# Mutating a nanobody against a bacterial nucleotidyl transferase domain

The starting design was a 112-residue nanobody that the modelling could not seat in any definite way on its target, a bacterial polymerase nucleotidyl transferase domain-containing protein. All the structures and binding effects described here were computed, not measured.

Target sequence: MDKKEILEAISRQKLYLHEKYHVKNIGVFGSVARDEQTENSDVDVLVEFESPIGFFEFVRMEDFLSGILRKKVDLVSRKALKSAMKDDVLKETIYV

Starting nanobody: EVQLVESGGGLVQAGGSLRLSCVASGITISGRPMAWYRQPPGNERDWVATIDDDGTYYADSVKGRFTVSRDNAKNTLYLQMNSLEPEDTATYYCWDPKLNIWGQGTLVTVSS

Predicted starting complex, target first:
Amino acid sequence: MDKKEILEAISRQKLYLHEKYHVKNIGVFGSVARDEQTENSDVDVLVEFESPIGFFEFVRMEDFLSGILRKKVDLVSRKALKSAMKDDVLKETIYV
Amino acid sequence: EVQLVESGGGLVQAGGSLRLSCVASGITISGRPMAWYRQPPGNERDWVATIDDDGTYYADSVKGRFTVSRDNAKNTLYLQMNSLEPEDTATYYCWDPKLNIWGQGTLVTVSS
């Protein structure tokens, strides 16, 4: 999957993820966002929630996205971003 | 070969009801997320409803009017649509998100 295909696949899920997991915003950062991905690259996904979800729901959401993309997804909550990384991640994130 | 085949679309007056069916072949739909989308004329496909093992989920525009369900013995996904409005006019598709497989669609036209 290229960057466009990855973004489209996530975009089709956005409203479902909002209803089930309280997702407010979701986007891609990292090597995919920079067009530097290889065939084996993980997909870094940034997510913001309208309300808190549990650890198990977070893992299930990550697994769901990995299944759809047929790639390992590293799901990162915006609230969990370390301050040192925050500006760089937010600047490069492509939201769907 | 995996196929999803929608049926049950047609012309209905506002306030009316329709039930759409999606018969799956080549996969078993139980235990996996299955979804309904719709594409209004000249617009993009919009999410309508999803059923999975945890429950059913709906777009705000259809909550309280539409119900997604499935019959595992018939390998069939359903969408019950009540209190139809002209803005519900669209081609309705069933979708398997894990395989990224769509049906051919069934047209629903709601007249005022």

Numbering runs sequentially along each chain, not by an antibody scheme. Every step mutated the baseline, meaning the best design up to that point.

## The CDR2 loop

Following Asp52Tyr in the binder's CDR2, predicted binding to the target was reduced. Neither version had a reliable pose, so no contact could explain the cost of trading a small acid for an aromatic ring.

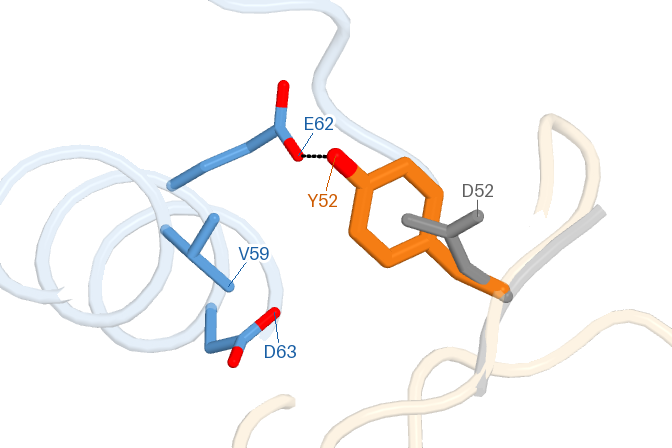
Asp52Tyr near target Val59, Glu62 and Asp63, with the old binder laid onto the new pose (old side chain gray, new one orange, target residues blue). Dashes in these pictures mark polar contacts in a single prediction; the text counts only contacts that most of the models share.

The Thr50Ala variant lost predicted affinity. It gave up a hydroxyl and a methyl group, but with the binder still unplaced, the reason stayed open.

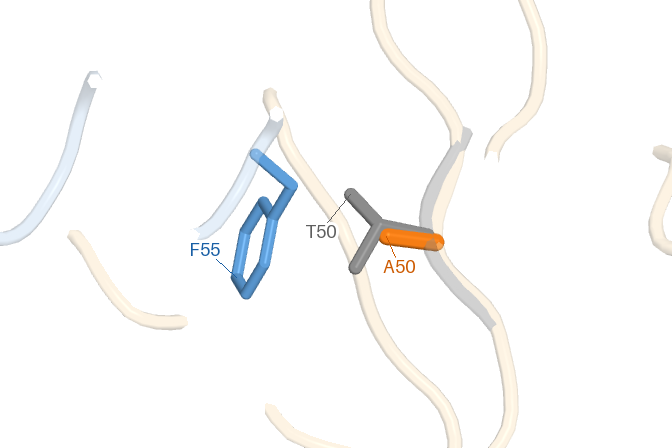
Thr50Ala near target Phe55, with the old binder laid onto the new pose.

Honestly, the Tyr57Arg mutant looked like a step backward in the prediction. A flexible, positive side chain replaced a flat ring, again without a trustworthy pose to interpret.

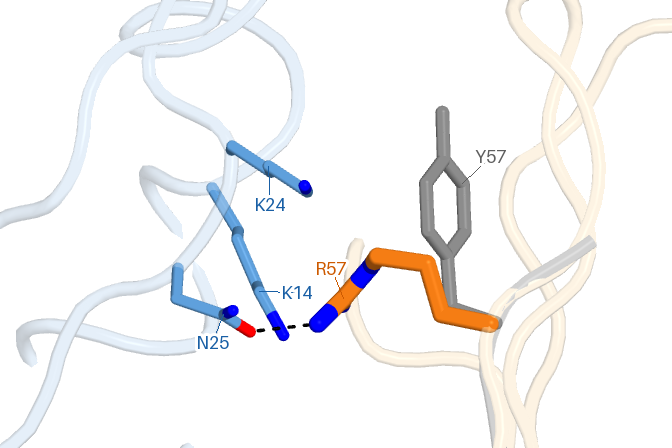
Tyr57Arg near target Lys14, Lys24 and Asn25, with the old binder laid onto the new pose.

Following Tyr57Phe, predicted binding was essentially unaltered, and the starting design remained the baseline. Together with the arginine result, this suggested that the ring mattered more than its hydroxyl, though the placement was still uncertain.

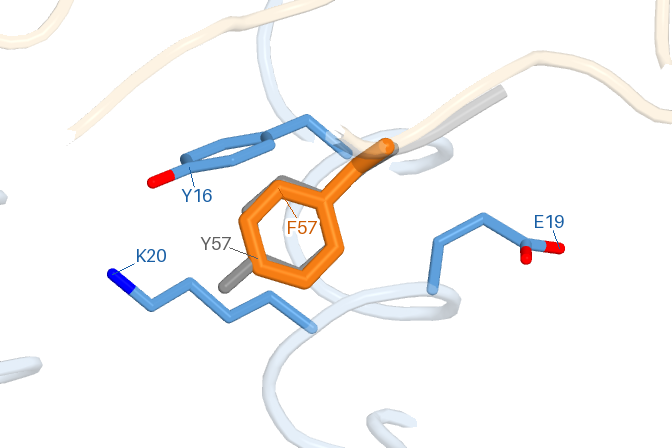
Tyr57Phe with target Tyr16, Glu19 and Lys20.

The Asp54Gln variant gained predicted affinity and became the new baseline. The binder now had a credible pose, in which Gln54 hydrogen-bonded to target Lys20 and packed against target Arg60. Aspartate might seem the natural partner for those basic residues, but glutamine is a carbon longer, and that reach may have let its neutral amide meet one while lying along the other.

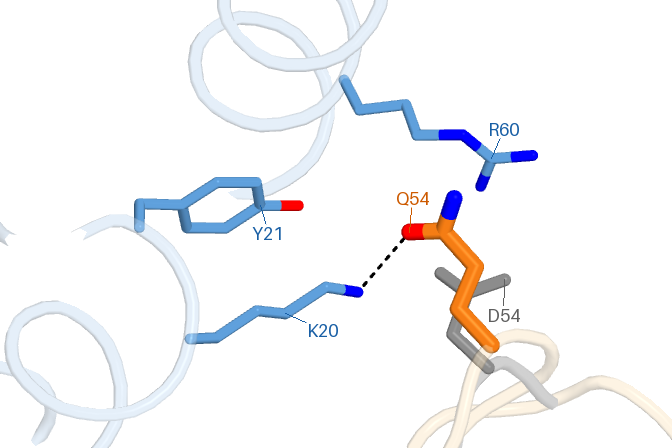
Asp54Gln with target Lys20, Tyr21 and Arg60.

The Gln54Lys mutant, frankly, looked like a big setback for predicted binding. The pose became uncertain, leaving no dependable contact with target Lys20 or Arg60. Lysine cannot accept a hydrogen bond as the amide can, and its charge was probably repelled by both residues.

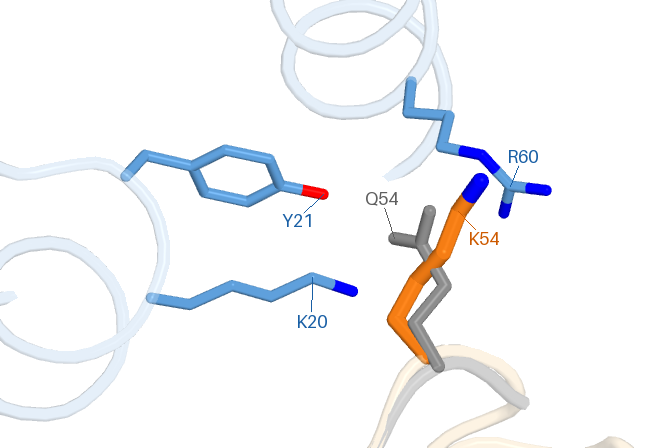
Gln54Lys beside target Lys20, Tyr21 and Arg60, with the variant laid onto the earlier pose.

Following Asp52Leu in CDR2 together with Leu99Ile in CDR3, predicted binding was sharply reduced, and the binder no longer sat convincingly. In the baseline, Asp52 hydrogen-bonded to target Tyr16 and formed a salt bridge with target Lys20, while Leu99 only grazed target Arg70. Leucine's side chain can make neither polar interaction, so position 52 was the likelier culprit, but the paired mutations could not be separated.

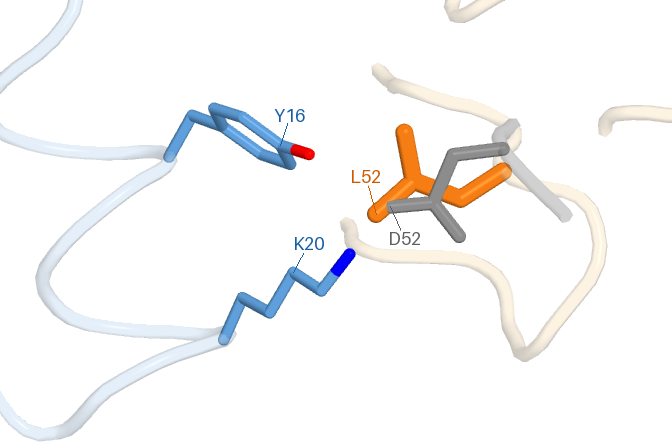
Asp52Leu beside target Tyr16 and Lys20, with the variant laid onto the earlier pose.

The Thr50Val variant lost a great deal of predicted affinity. Thr50 had packed against target Tyr16, whereas the valine version had no settled pose. The two side chains are nearly the same shape, which pointed to a role for the hydroxyl, although the packing contact alone did not explain it.

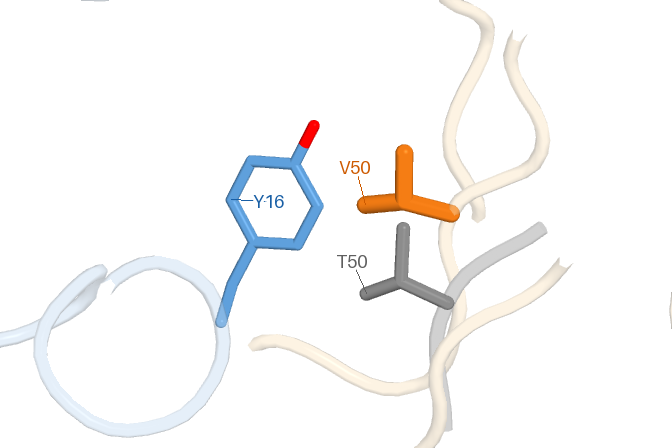
Thr50Val with target Tyr16.

The Thr50Asp mutant looked like a major step backward in the model, too. The packing on target Tyr16 gave way to an unreliable pose, so polarity alone was evidently not enough. With alanine and valine also faring worse, the position seemed to prefer threonine's combination of a small branched shape and an uncharged hydroxyl.

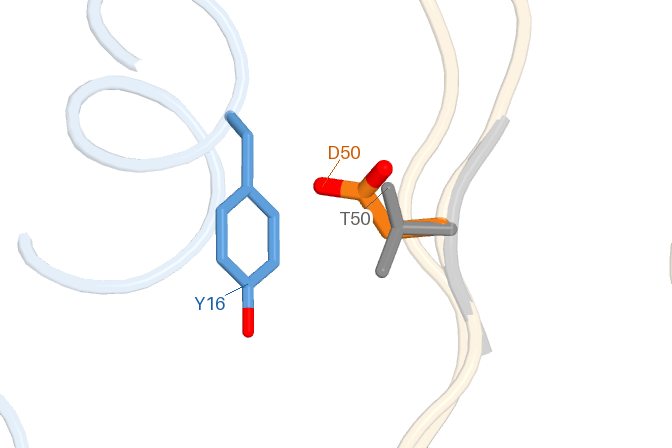
Thr50Asp beside target Tyr16, with the variant laid onto the earlier pose.

Following Gln54Tyr, computed binding was greatly weakened, and the binder's placement became doubtful. Tyrosine can hydrogen-bond, but its hydroxyl sits at the end of a rigid ring, perhaps unable to meet target Lys20 and fit against target Arg60 as glutamine had.

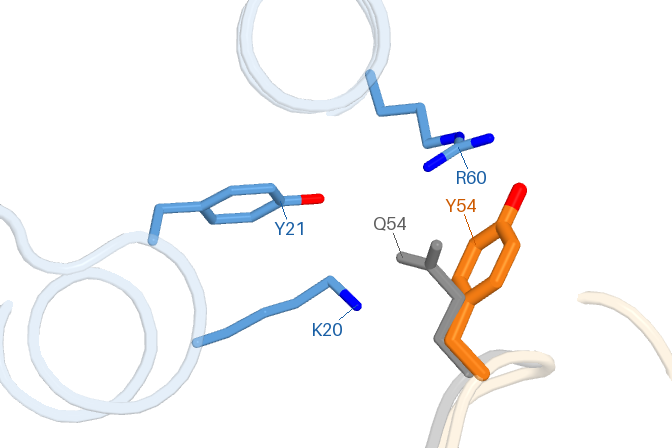
Gln54Tyr with target Lys20, Tyr21 and Arg60.

The Gln54Phe variant also lost much of its predicted affinity, along with a definite pose. Aromatic rings often stack on arginine, but this one offered no hydrogen-bonding group for target Lys20. Of everything tried here, only glutamine was at once flexible, polar and uncharged, which may be why it suited the site.

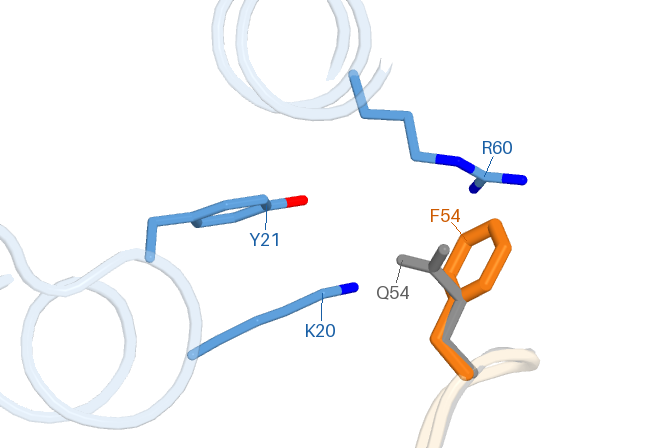
Gln54Phe beside target Lys20, Tyr21 and Arg60, with the variant laid onto the earlier pose.

Honestly, Asp52Tyr, retried with Gln54 in place, looked like a severe loss in the prediction. This time there were contacts to lose: the hydrogen bond to target Tyr16 and the salt bridge with target Lys20 both went as the pose became unreliable. As a single mutation, it gave cleaner evidence that this spot favored a compact acid.

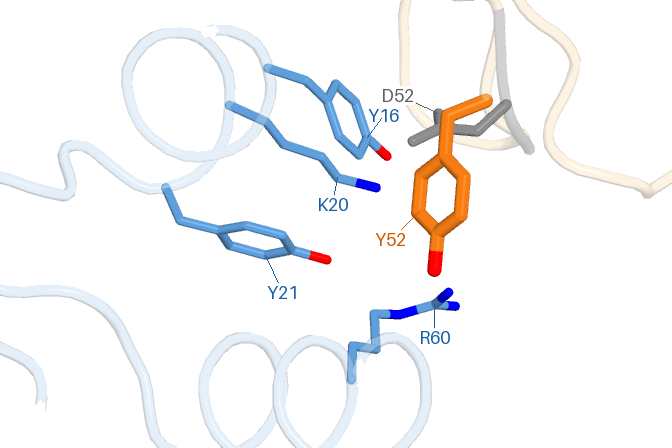
Asp52Tyr beside target Tyr16, Lys20, Tyr21 and Arg60, with the variant laid onto the earlier pose.

## CDR3 and the surrounding binding face

Following Pro97Trp in CDR3, predicted binding was greatly enhanced, and this design became the baseline. Pro97 had packed only on target Phe64. Trp97 kept that contact, extended across target Gly67 and Ile68, and hydrogen-bonded to the backbone of Phe64. Glycine leaves an open patch on a helix, which plausibly gave the broad indole somewhere to lie. Elsewhere, the binder's framework Tyr37 gained a hydrogen bond to target Gln13, and its Trp95 picked up packing on target Ile68.

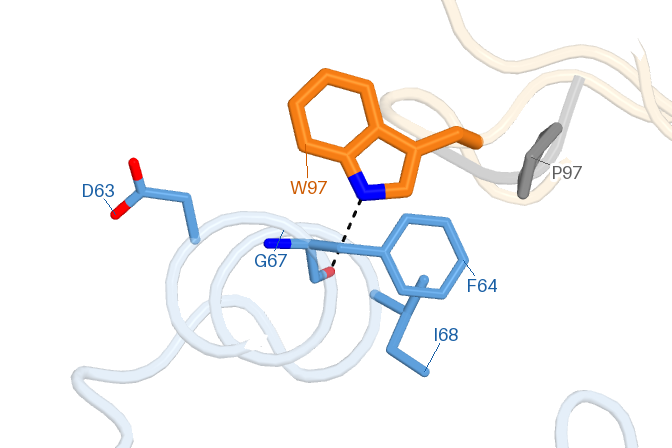
Pro97Trp with target Asp63, Phe64, Gly67 and Ile68.

The variant combining Thr50Val and Trp97Tyr lost predicted affinity heavily. With no dependable pose, neither the packing of position 50 on target Tyr16 nor the contacts of position 97 around target Phe64 could be counted on. Thr50Val had already been very costly alone, so this step could not show whether tyrosine might stand in for tryptophan.

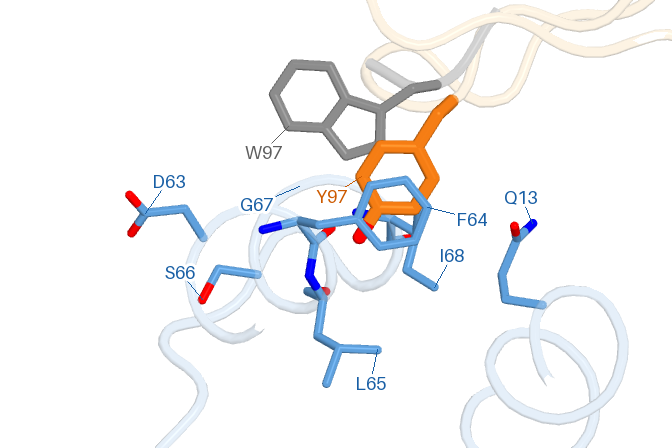
Trp97Tyr beside target Gln13 and the stretch from Asp63 to Ile68, with the variant laid onto the earlier pose.

Back in CDR2, the Tyr58Arg mutant looked like a step backward for predicted binding. Arginine might have paired with target Glu19, but it only brushed that residue, just as tyrosine had. The losses came elsewhere: binder Asp52 dropped its hydrogen bond to target Tyr16, Trp95 its packing on target Gln13, and Trp97 its packing on target Ile68. The effect was probably indirect, perhaps a small shift in how the binder sat.

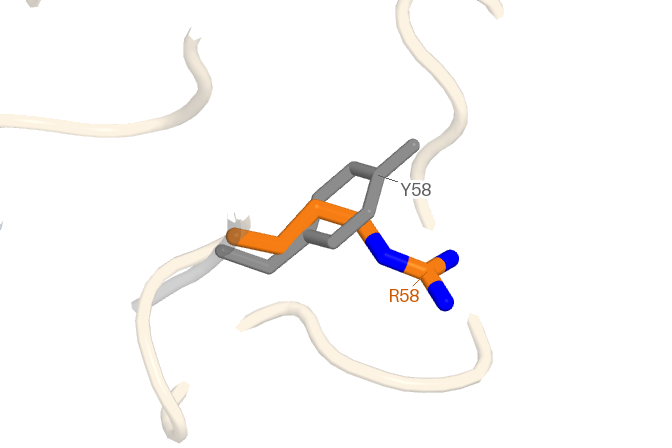
Tyr58Arg, with no target residue close enough to be drawn.

Following Leu99Trp and Asn100Leu in CDR3, predicted binding was enhanced, and both mutations went into the baseline. Position 99 kept its backbone hydrogen bond to target Arg70, which needs no particular side chain. Asn100 had only skimmed target Ile68 and Arg70, whereas Leu100 packed on both, a sensible match for isoleucine and the nonpolar stem of arginine. That made leucine the more visible contributor, but neither mutation was tested alone. The gain came even though binder Trp95 lost its packing on target Gln13 and Trp97 came off target Ile68.

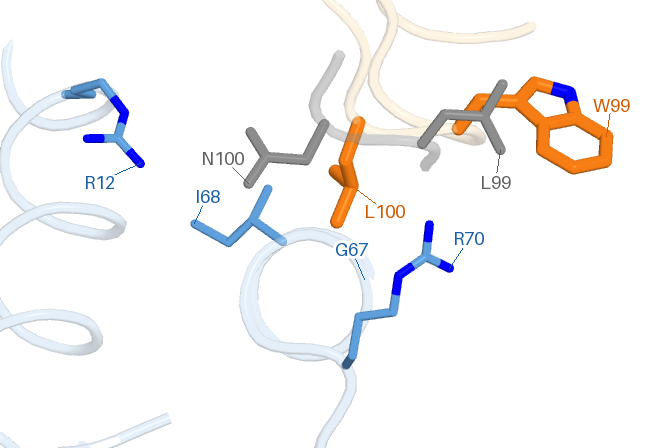
Asn100Leu and Leu99Trp with target Arg12, Gly67, Ile68 and Arg70.

## The CDR1 loop

The Pro33Asn variant suffered a large loss of predicted affinity. Pro33 had packed on target Phe64, and with asparagine the binder could no longer be placed reliably. A polar amide is probably a poorer partner for that ring, and removing proline may also have loosened the loop.

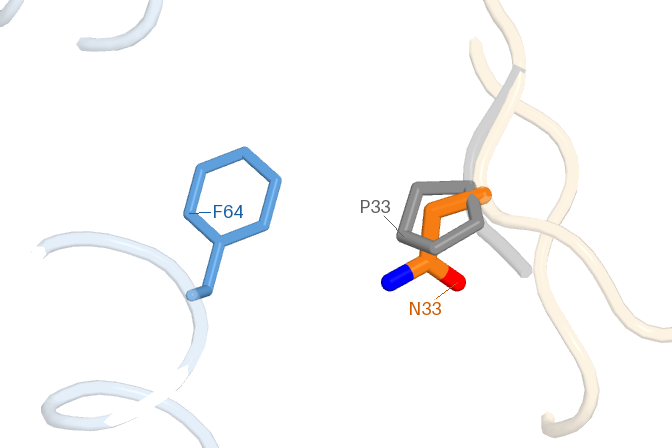
Pro33Asn beside target Phe64, with the variant laid onto the earlier pose.

## The whole interface

The best design carried Asp54Gln, Pro97Trp, Leu99Trp and Asn100Leu. It was predicted to bind far better than the start, though its modelled interface was only moderately certain.

Final nanobody: EVQLVESGGGLVQAGGSLRLSCVASGITISGRPMAWYRQPPGNERDWVATIDDQGTYYADSVKGRFTVSRDNAKNTLYLQMNSLEPEDTATYYCWDWKWLIWGQGTLVTVSS

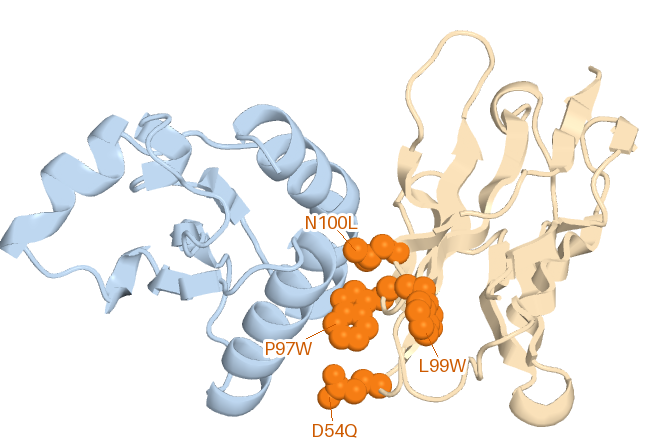
The whole final complex, with the target pale blue, the binder pale orange and the side chains that differ from the start as orange spheres.

On the target's helical patch at Phe64, Gly67 and Ile68, the predictions favored nonpolar cover. Binder Pro33, Trp95 and Trp97 gathered around Phe64, with Trp97 also bonding to its backbone, and Leu100 extended the packing to Ile68 and the loop residue Arg70. The support was clearest for proline at 33 and tryptophan at 97, while Trp99 and Leu100 were favored only as a pair.

Around target Tyr16, Lys20 and Arg60, the predictions favored closely matched polar side chains: threonine at binder position 50, a compact acid at 52, and glutamine at 54, which ended up hydrogen-bonded to both Lys20 and Arg60. An aromatic ring seemed preferable at 57, where tyrosine packed on target Tyr16, Glu19 and Lys20.

Other binder contacts went untested. Asp53 formed a salt bridge with target Arg60, Tyr37 hydrogen-bonded to target Arg12's backbone and to Gln13, and Trp47 packed on target Leu15, Tyr16 and Glu19. That glutamate also paired with binder Lys63, but lay near the like charge of binder Asp60.

The predictions argued against lysine at binder position 54, arginine at 57 or 58, aromatic rings at 52 or 54, and asparagine at 33. They also favored leaving Thr50 alone, since even the similarly shaped valine was costly.